Our target was an alkylhydroperoxidase-like protein of the AhpD family, from the Bacteroidota/Chlorobiota group. The site lay across several of its helices and loops, and mixed hydrophobic side chains with glycines and polar or charged residues.

The target's sequence was: MERCEAIRQTVQQKFGFVPQLFEELLRTNPAVAEAYLQAGAALQQGVLSPPEQQIVQLTVAAWNACHYCTAAHGTAALGMGLSPETVDAILEGRLPEDERLALLVEATRAVLERRGWLDEDALQKLEARGLDRAALYEIIALIGVKTITNYINHLAHTPVDEVFRPVTERTAYRRLVESTTV

The starting design, a 71-residue minibinder, was: NLSYEERYEKYKKISREYIKEMKKKYEEENGGKYTFKQALKLFDEFKKKYPGLDKYIFLFALMQAFGELNQ

Structures and outcomes were all computed, with each effect judged by a predicted interface score and nothing measured in the lab. At each step, a script made one mutation in the best binder so far, which I'll call the reference.

The first step, tyrosine 56 to tryptophan, was predicted to be strongly deleterious. On the binder's third helix, Tyr56 had rested against the target's Leu78 and Pro166. With tryptophan, the binder could no longer be placed reliably, perhaps because the larger ring did not fit that space.

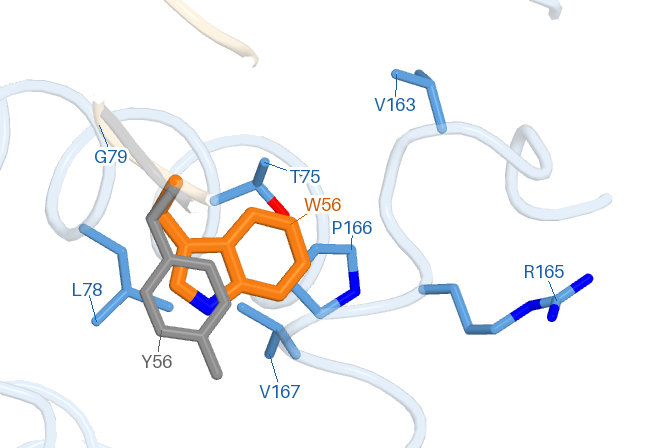
Tyrosine 56 to tryptophan, overlaid on the reference pose, with the old side chain gray, the new one orange, and target residues, including Leu78 and Pro166, blue. These views use one predicted model apiece and draw its polar contacts as dashes; only those that persist from model to model count as bonds in the text.

Changing leucine 59 to methionine gave a design far inferior by the score. Leu59, also on the third helix, had touched the target's Val163, whereas the variant had no dependable binding mode. Both side chains are hydrophobic, so leucine's branched shape may have mattered.

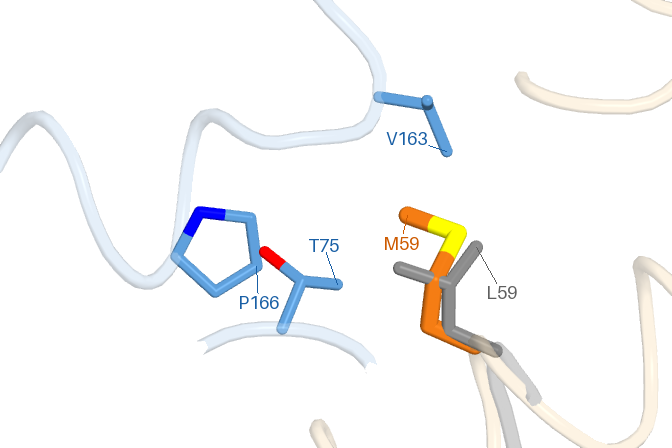
Leucine 59 to methionine, beside the target's Thr75, Val163 and Pro166.

Next came phenylalanine 36 to methionine, which was predicted to be highly beneficial. From the second helix, Met36 met the same target residues as the ring had: Gly16, Phe17 and Val163. Elsewhere, the binder's Leu40 reached the target's Glu162, and its Asp44 formed a salt bridge with the target's Arg165, while its Leu59 and Phe66 lost their packing against the target's Val163 and Gly16, respectively. A flexible side chain may have let the helix settle differently. This design became the reference.

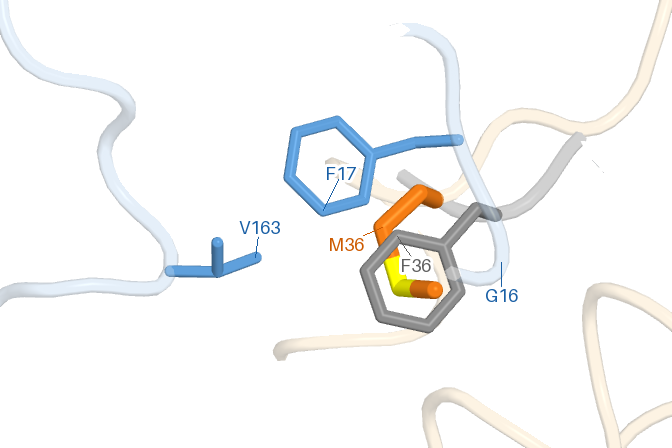
Phenylalanine 36 to methionine, with the target's Gly16, Phe17 and Val163.

On that background, glutamine 38 to glutamate was predicted to be very harmful. Neither residue made steady contact with the target from this second-helix position. The binder's Lys47 moved away from the target's Arg165, but separating like charges should help if anything, so the contacts did not explain the result.

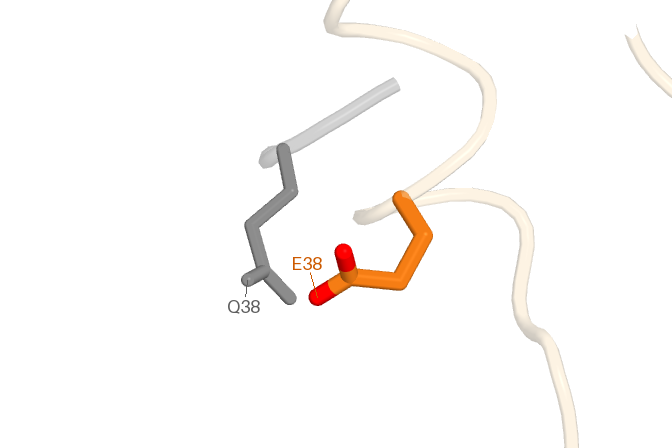
Glutamine 38 to glutamate, with no target residue near enough to draw.

Mutating phenylalanine 60 to valine was predicted to destabilize the complex greatly. In the reference, this third-helix ring lay across the target's Ala76, Gly79 and Met80, whereas valine reached only Gly79. Glycine leaves backbone exposed for a broad ring to cover, and valine was probably too short to do so.

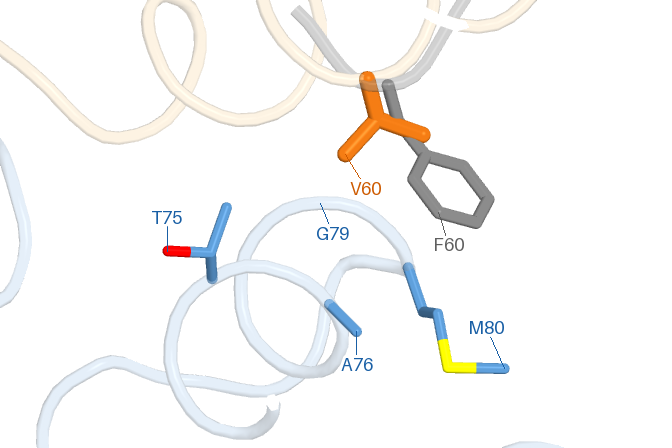
Phenylalanine 60 to valine, facing the target's Ala76, Gly79 and Met80.

Leucine 59 to phenylalanine came out far inferior by the score. In the current reference, Leu59 leaned on the target's Pro166, and with the ring, the binder's placement became uncertain. Taken with the methionine result, this suggested that hydrophobicity alone was not enough here.

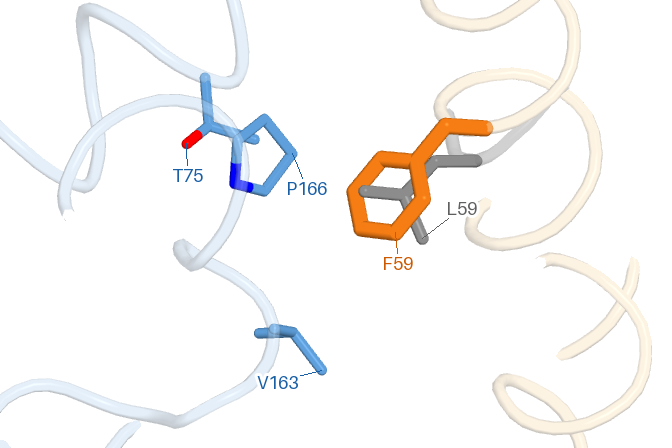
Leucine 59 to phenylalanine, near the target's Thr75, Val163 and Pro166.

For phenylalanine 43 to serine, the predicted effect was severely deleterious. Phe43, on the second helix, had only grazed the target's Arg165, and serine made no lasting contact. The binder's Ile57 gained the target's Gly81, but its Leu40, Lys47 and Leu53 drew away from the target's Glu162, Arg165 and Pro84, respectively. The ring may have braced the binder's own fold, positioning other residues.

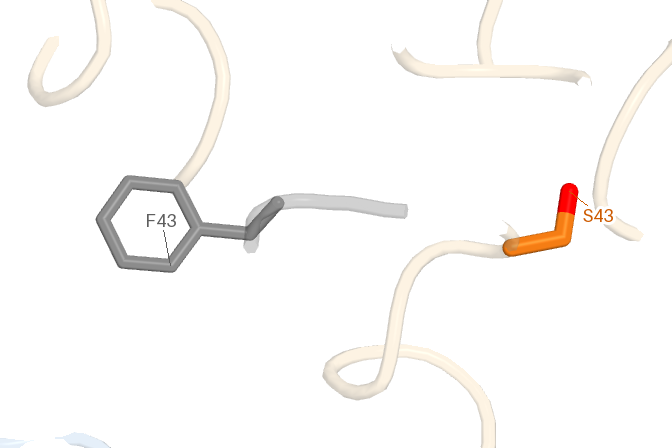
Phenylalanine 43 to serine, with the old binder overlaid on the new pose and no target residue in drawing range.

Glycine 67 to tyrosine was predicted to be very harmful. Gly67, on the third helix, had brushed the target's Gln12, Gln13 and Gly16. With tyrosine, no convincing arrangement of the complex emerged, plausibly because the close approach left no room for a ring.

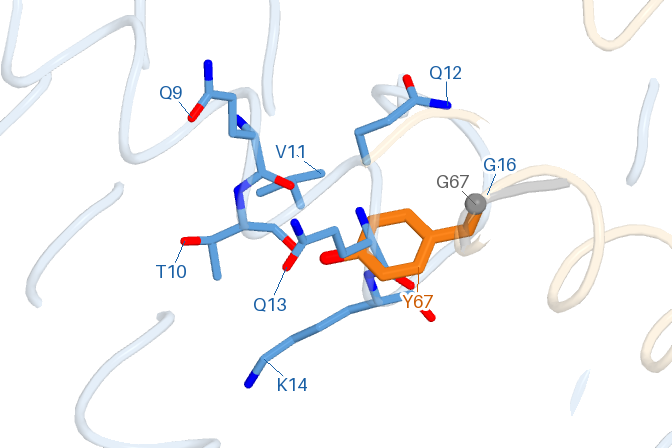
Glycine 67 to tyrosine, overlaid on the reference pose near the target's Gln12, Gln13 and Gly16.

Glycine 67 to threonine was also far inferior by the score. The same light contacts gave way to an unreliable placement. Since threonine is much smaller than tyrosine, even modest bulk seemed unwelcome here.

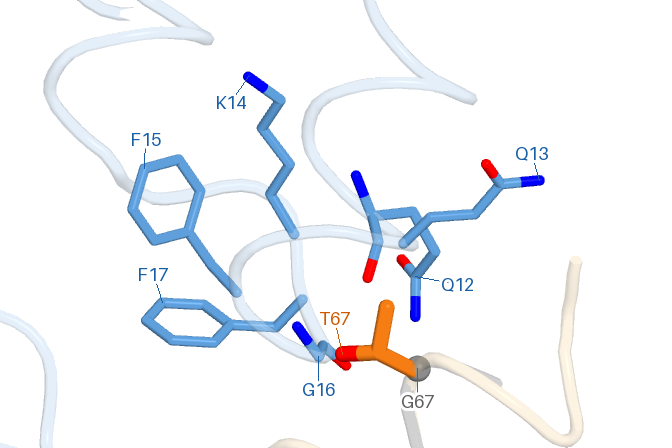
Glycine 67 to threonine, overlaid on the reference pose beside the target's Gln12 through Phe17.

Changing aspartate 44 to alanine was predicted to destabilize the complex sharply. Asp44 had linked the second helix to the target's Arg165 through a salt bridge, which alanine cannot form, and the variant could not be positioned with confidence. The charge pair probably served as an anchor.

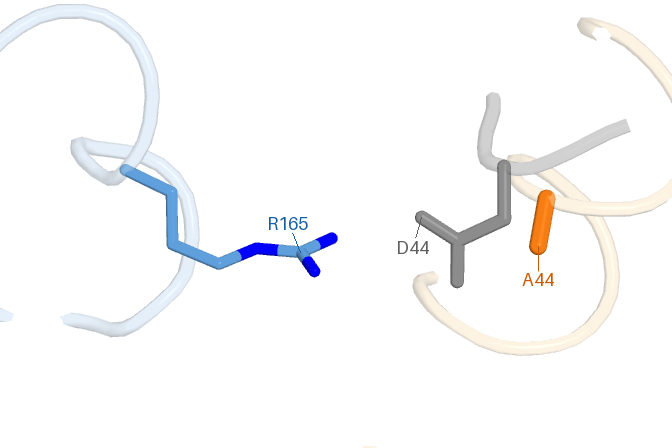
Aspartate 44 to alanine, overlaid on the reference pose opposite the target's Arg165.

Phenylalanine 66 to tyrosine was predicted to be harmful, though less so than the preceding mutation. On the third helix, Phe66 had skimmed the target's Gln12 and Gly16, while tyrosine settled against Gly16. That firmer contact did not explain the loss, although the added hydroxyl may have been costly to shield from water.

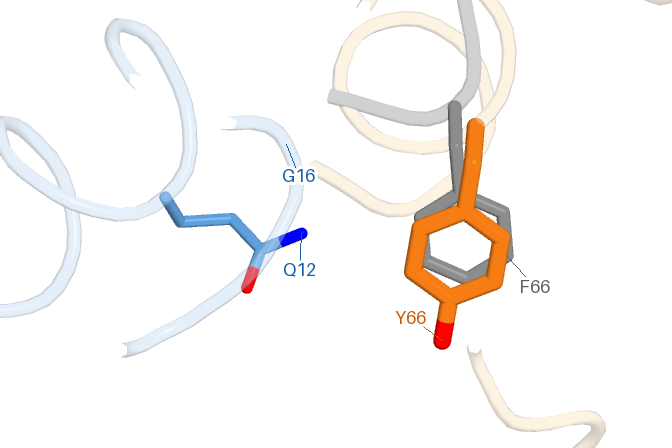
Phenylalanine 66 to tyrosine, with the target's Gln12 and Gly16.

With glutamine 71 to valine, the design was far inferior by the score. Gln71, in the binder's terminal loop, had lightly touched the target's Gln9 and Gln13, and valine held neither. The binder's Leu59 regained the target's Val163, while its Met36 lost the target's Gly16. A long polar side chain may have suited those glutamines better, though such faint contacts hardly accounted for so large a drop.

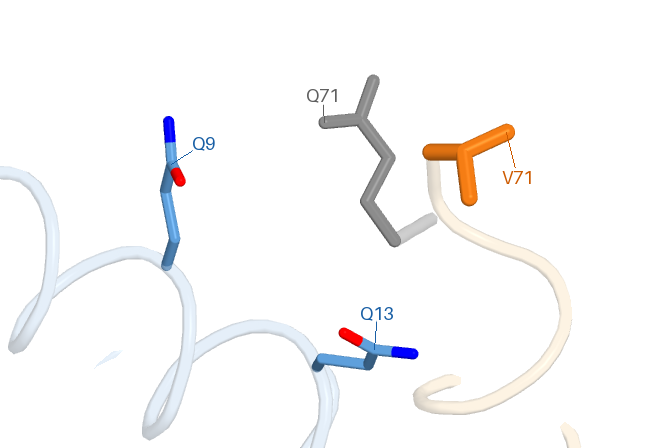
Glutamine 71 to valine, near the target's Gln9 and Gln13.

Tyrosine 4 to aspartate was predicted to be strongly deleterious. From the first helix, Tyr4 had hydrogen-bonded to the backbone of the target's Gly79 and nestled against the neighbouring Met80 and Gly81. The variant had no trustworthy placement, presumably because aspartate lacked both the ring and the hydroxyl.

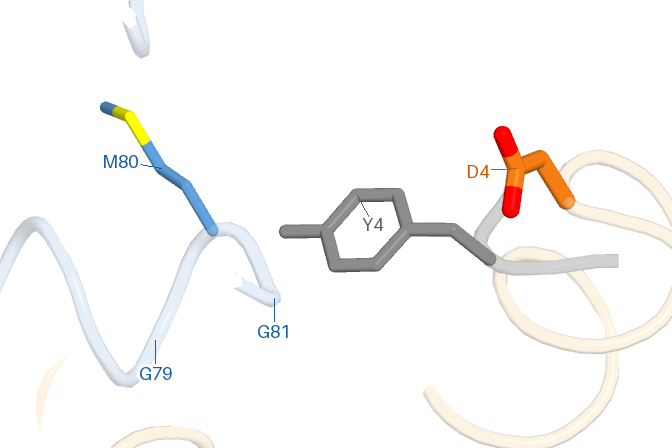
Tyrosine 4 to aspartate, overlaid on the reference pose by the target's Gly79, Met80 and Gly81.

Tyrosine 4 to phenylalanine was likewise predicted to be very harmful. The ring remained, yet the binding mode was again uncertain. Only the hydroxyl had gone, which pointed to its hydrogen bond with the target's Gly79 as an important contribution.

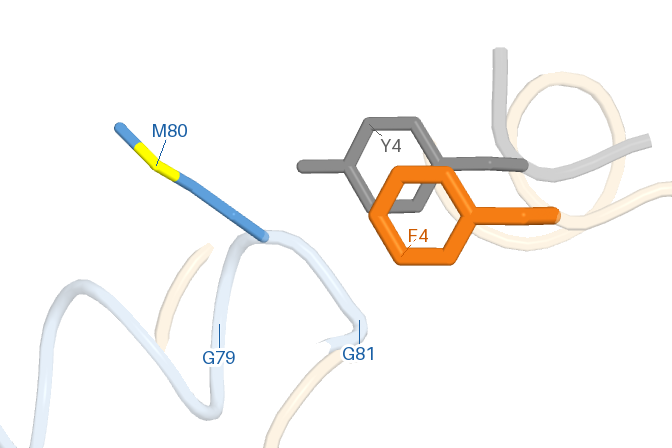
Tyrosine 4 to phenylalanine, with the target's Gly79, Met80 and Gly81.

Phenylalanine 46 to leucine was superior by the score. Neither side chain steadily touched the target from this second-helix position. However, the binder's Tyr56 gained packing with the target's Pro84 and a hydrogen bond to the target's Arg170, while the binder's Met36 and Leu53 lost the target's Gly16 and Pro84, respectively. The benefit was probably indirect, perhaps through repacking within the binder. This mutation was kept.

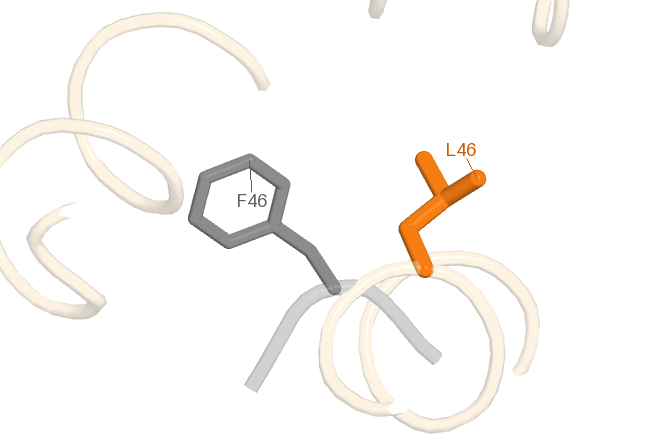
Phenylalanine 46 to leucine, with no target residue close enough to show.

The best design overall therefore carried phenylalanine 36 to methionine and phenylalanine 46 to leucine. It was far superior to the start by the score, and its interface was predicted with confidence.

Its sequence was: NLSYEERYEKYKKISREYIKEMKKKYEEENGGKYTMKQALKLFDELKKKYPGLDKYIFLFALMQAFGELNQ

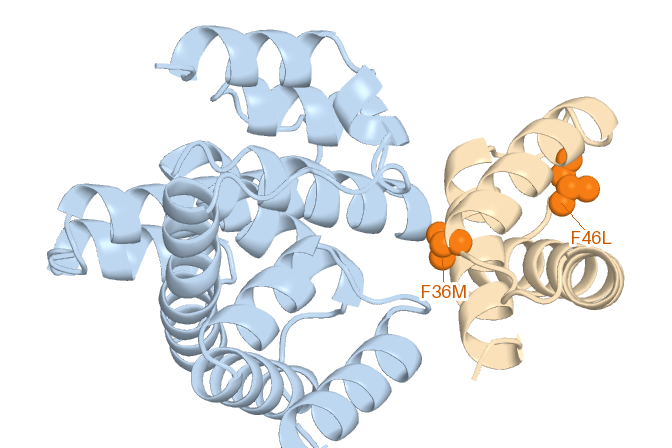
The whole final complex, with the target pale blue, the binder pale orange, and the changed side chains, Met36 and Leu46, as orange spheres.

So what did this target want from a binder? Around the target's Gly79 and Met80, the predictions favored a hydrogen-bonding tyrosine at binder position 4 and a broad ring at 60. Opposite the target's Arg165, they favored an acidic side chain at 44, and near its Pro166, tyrosine at 56 and leucine at 59. The target's Phe17 and Val163 were covered by hydrophobic side chains, the binder's Met36, Leu40 and Met63, although the last two were never varied. The predictions also preferred glycine at binder position 67, phenylalanine at 66 and glutamine at 71.

The things to avoid were extra bulk at 56 or 67, methionine or phenylalanine at 59, and removal of the hydroxyl at 4, the charge at 44 or the ring at 60. Binder positions with little or no target contact mattered too: the predictions favored glutamine over glutamate at 38, phenylalanine over serine at 43, and leucine over phenylalanine at 46.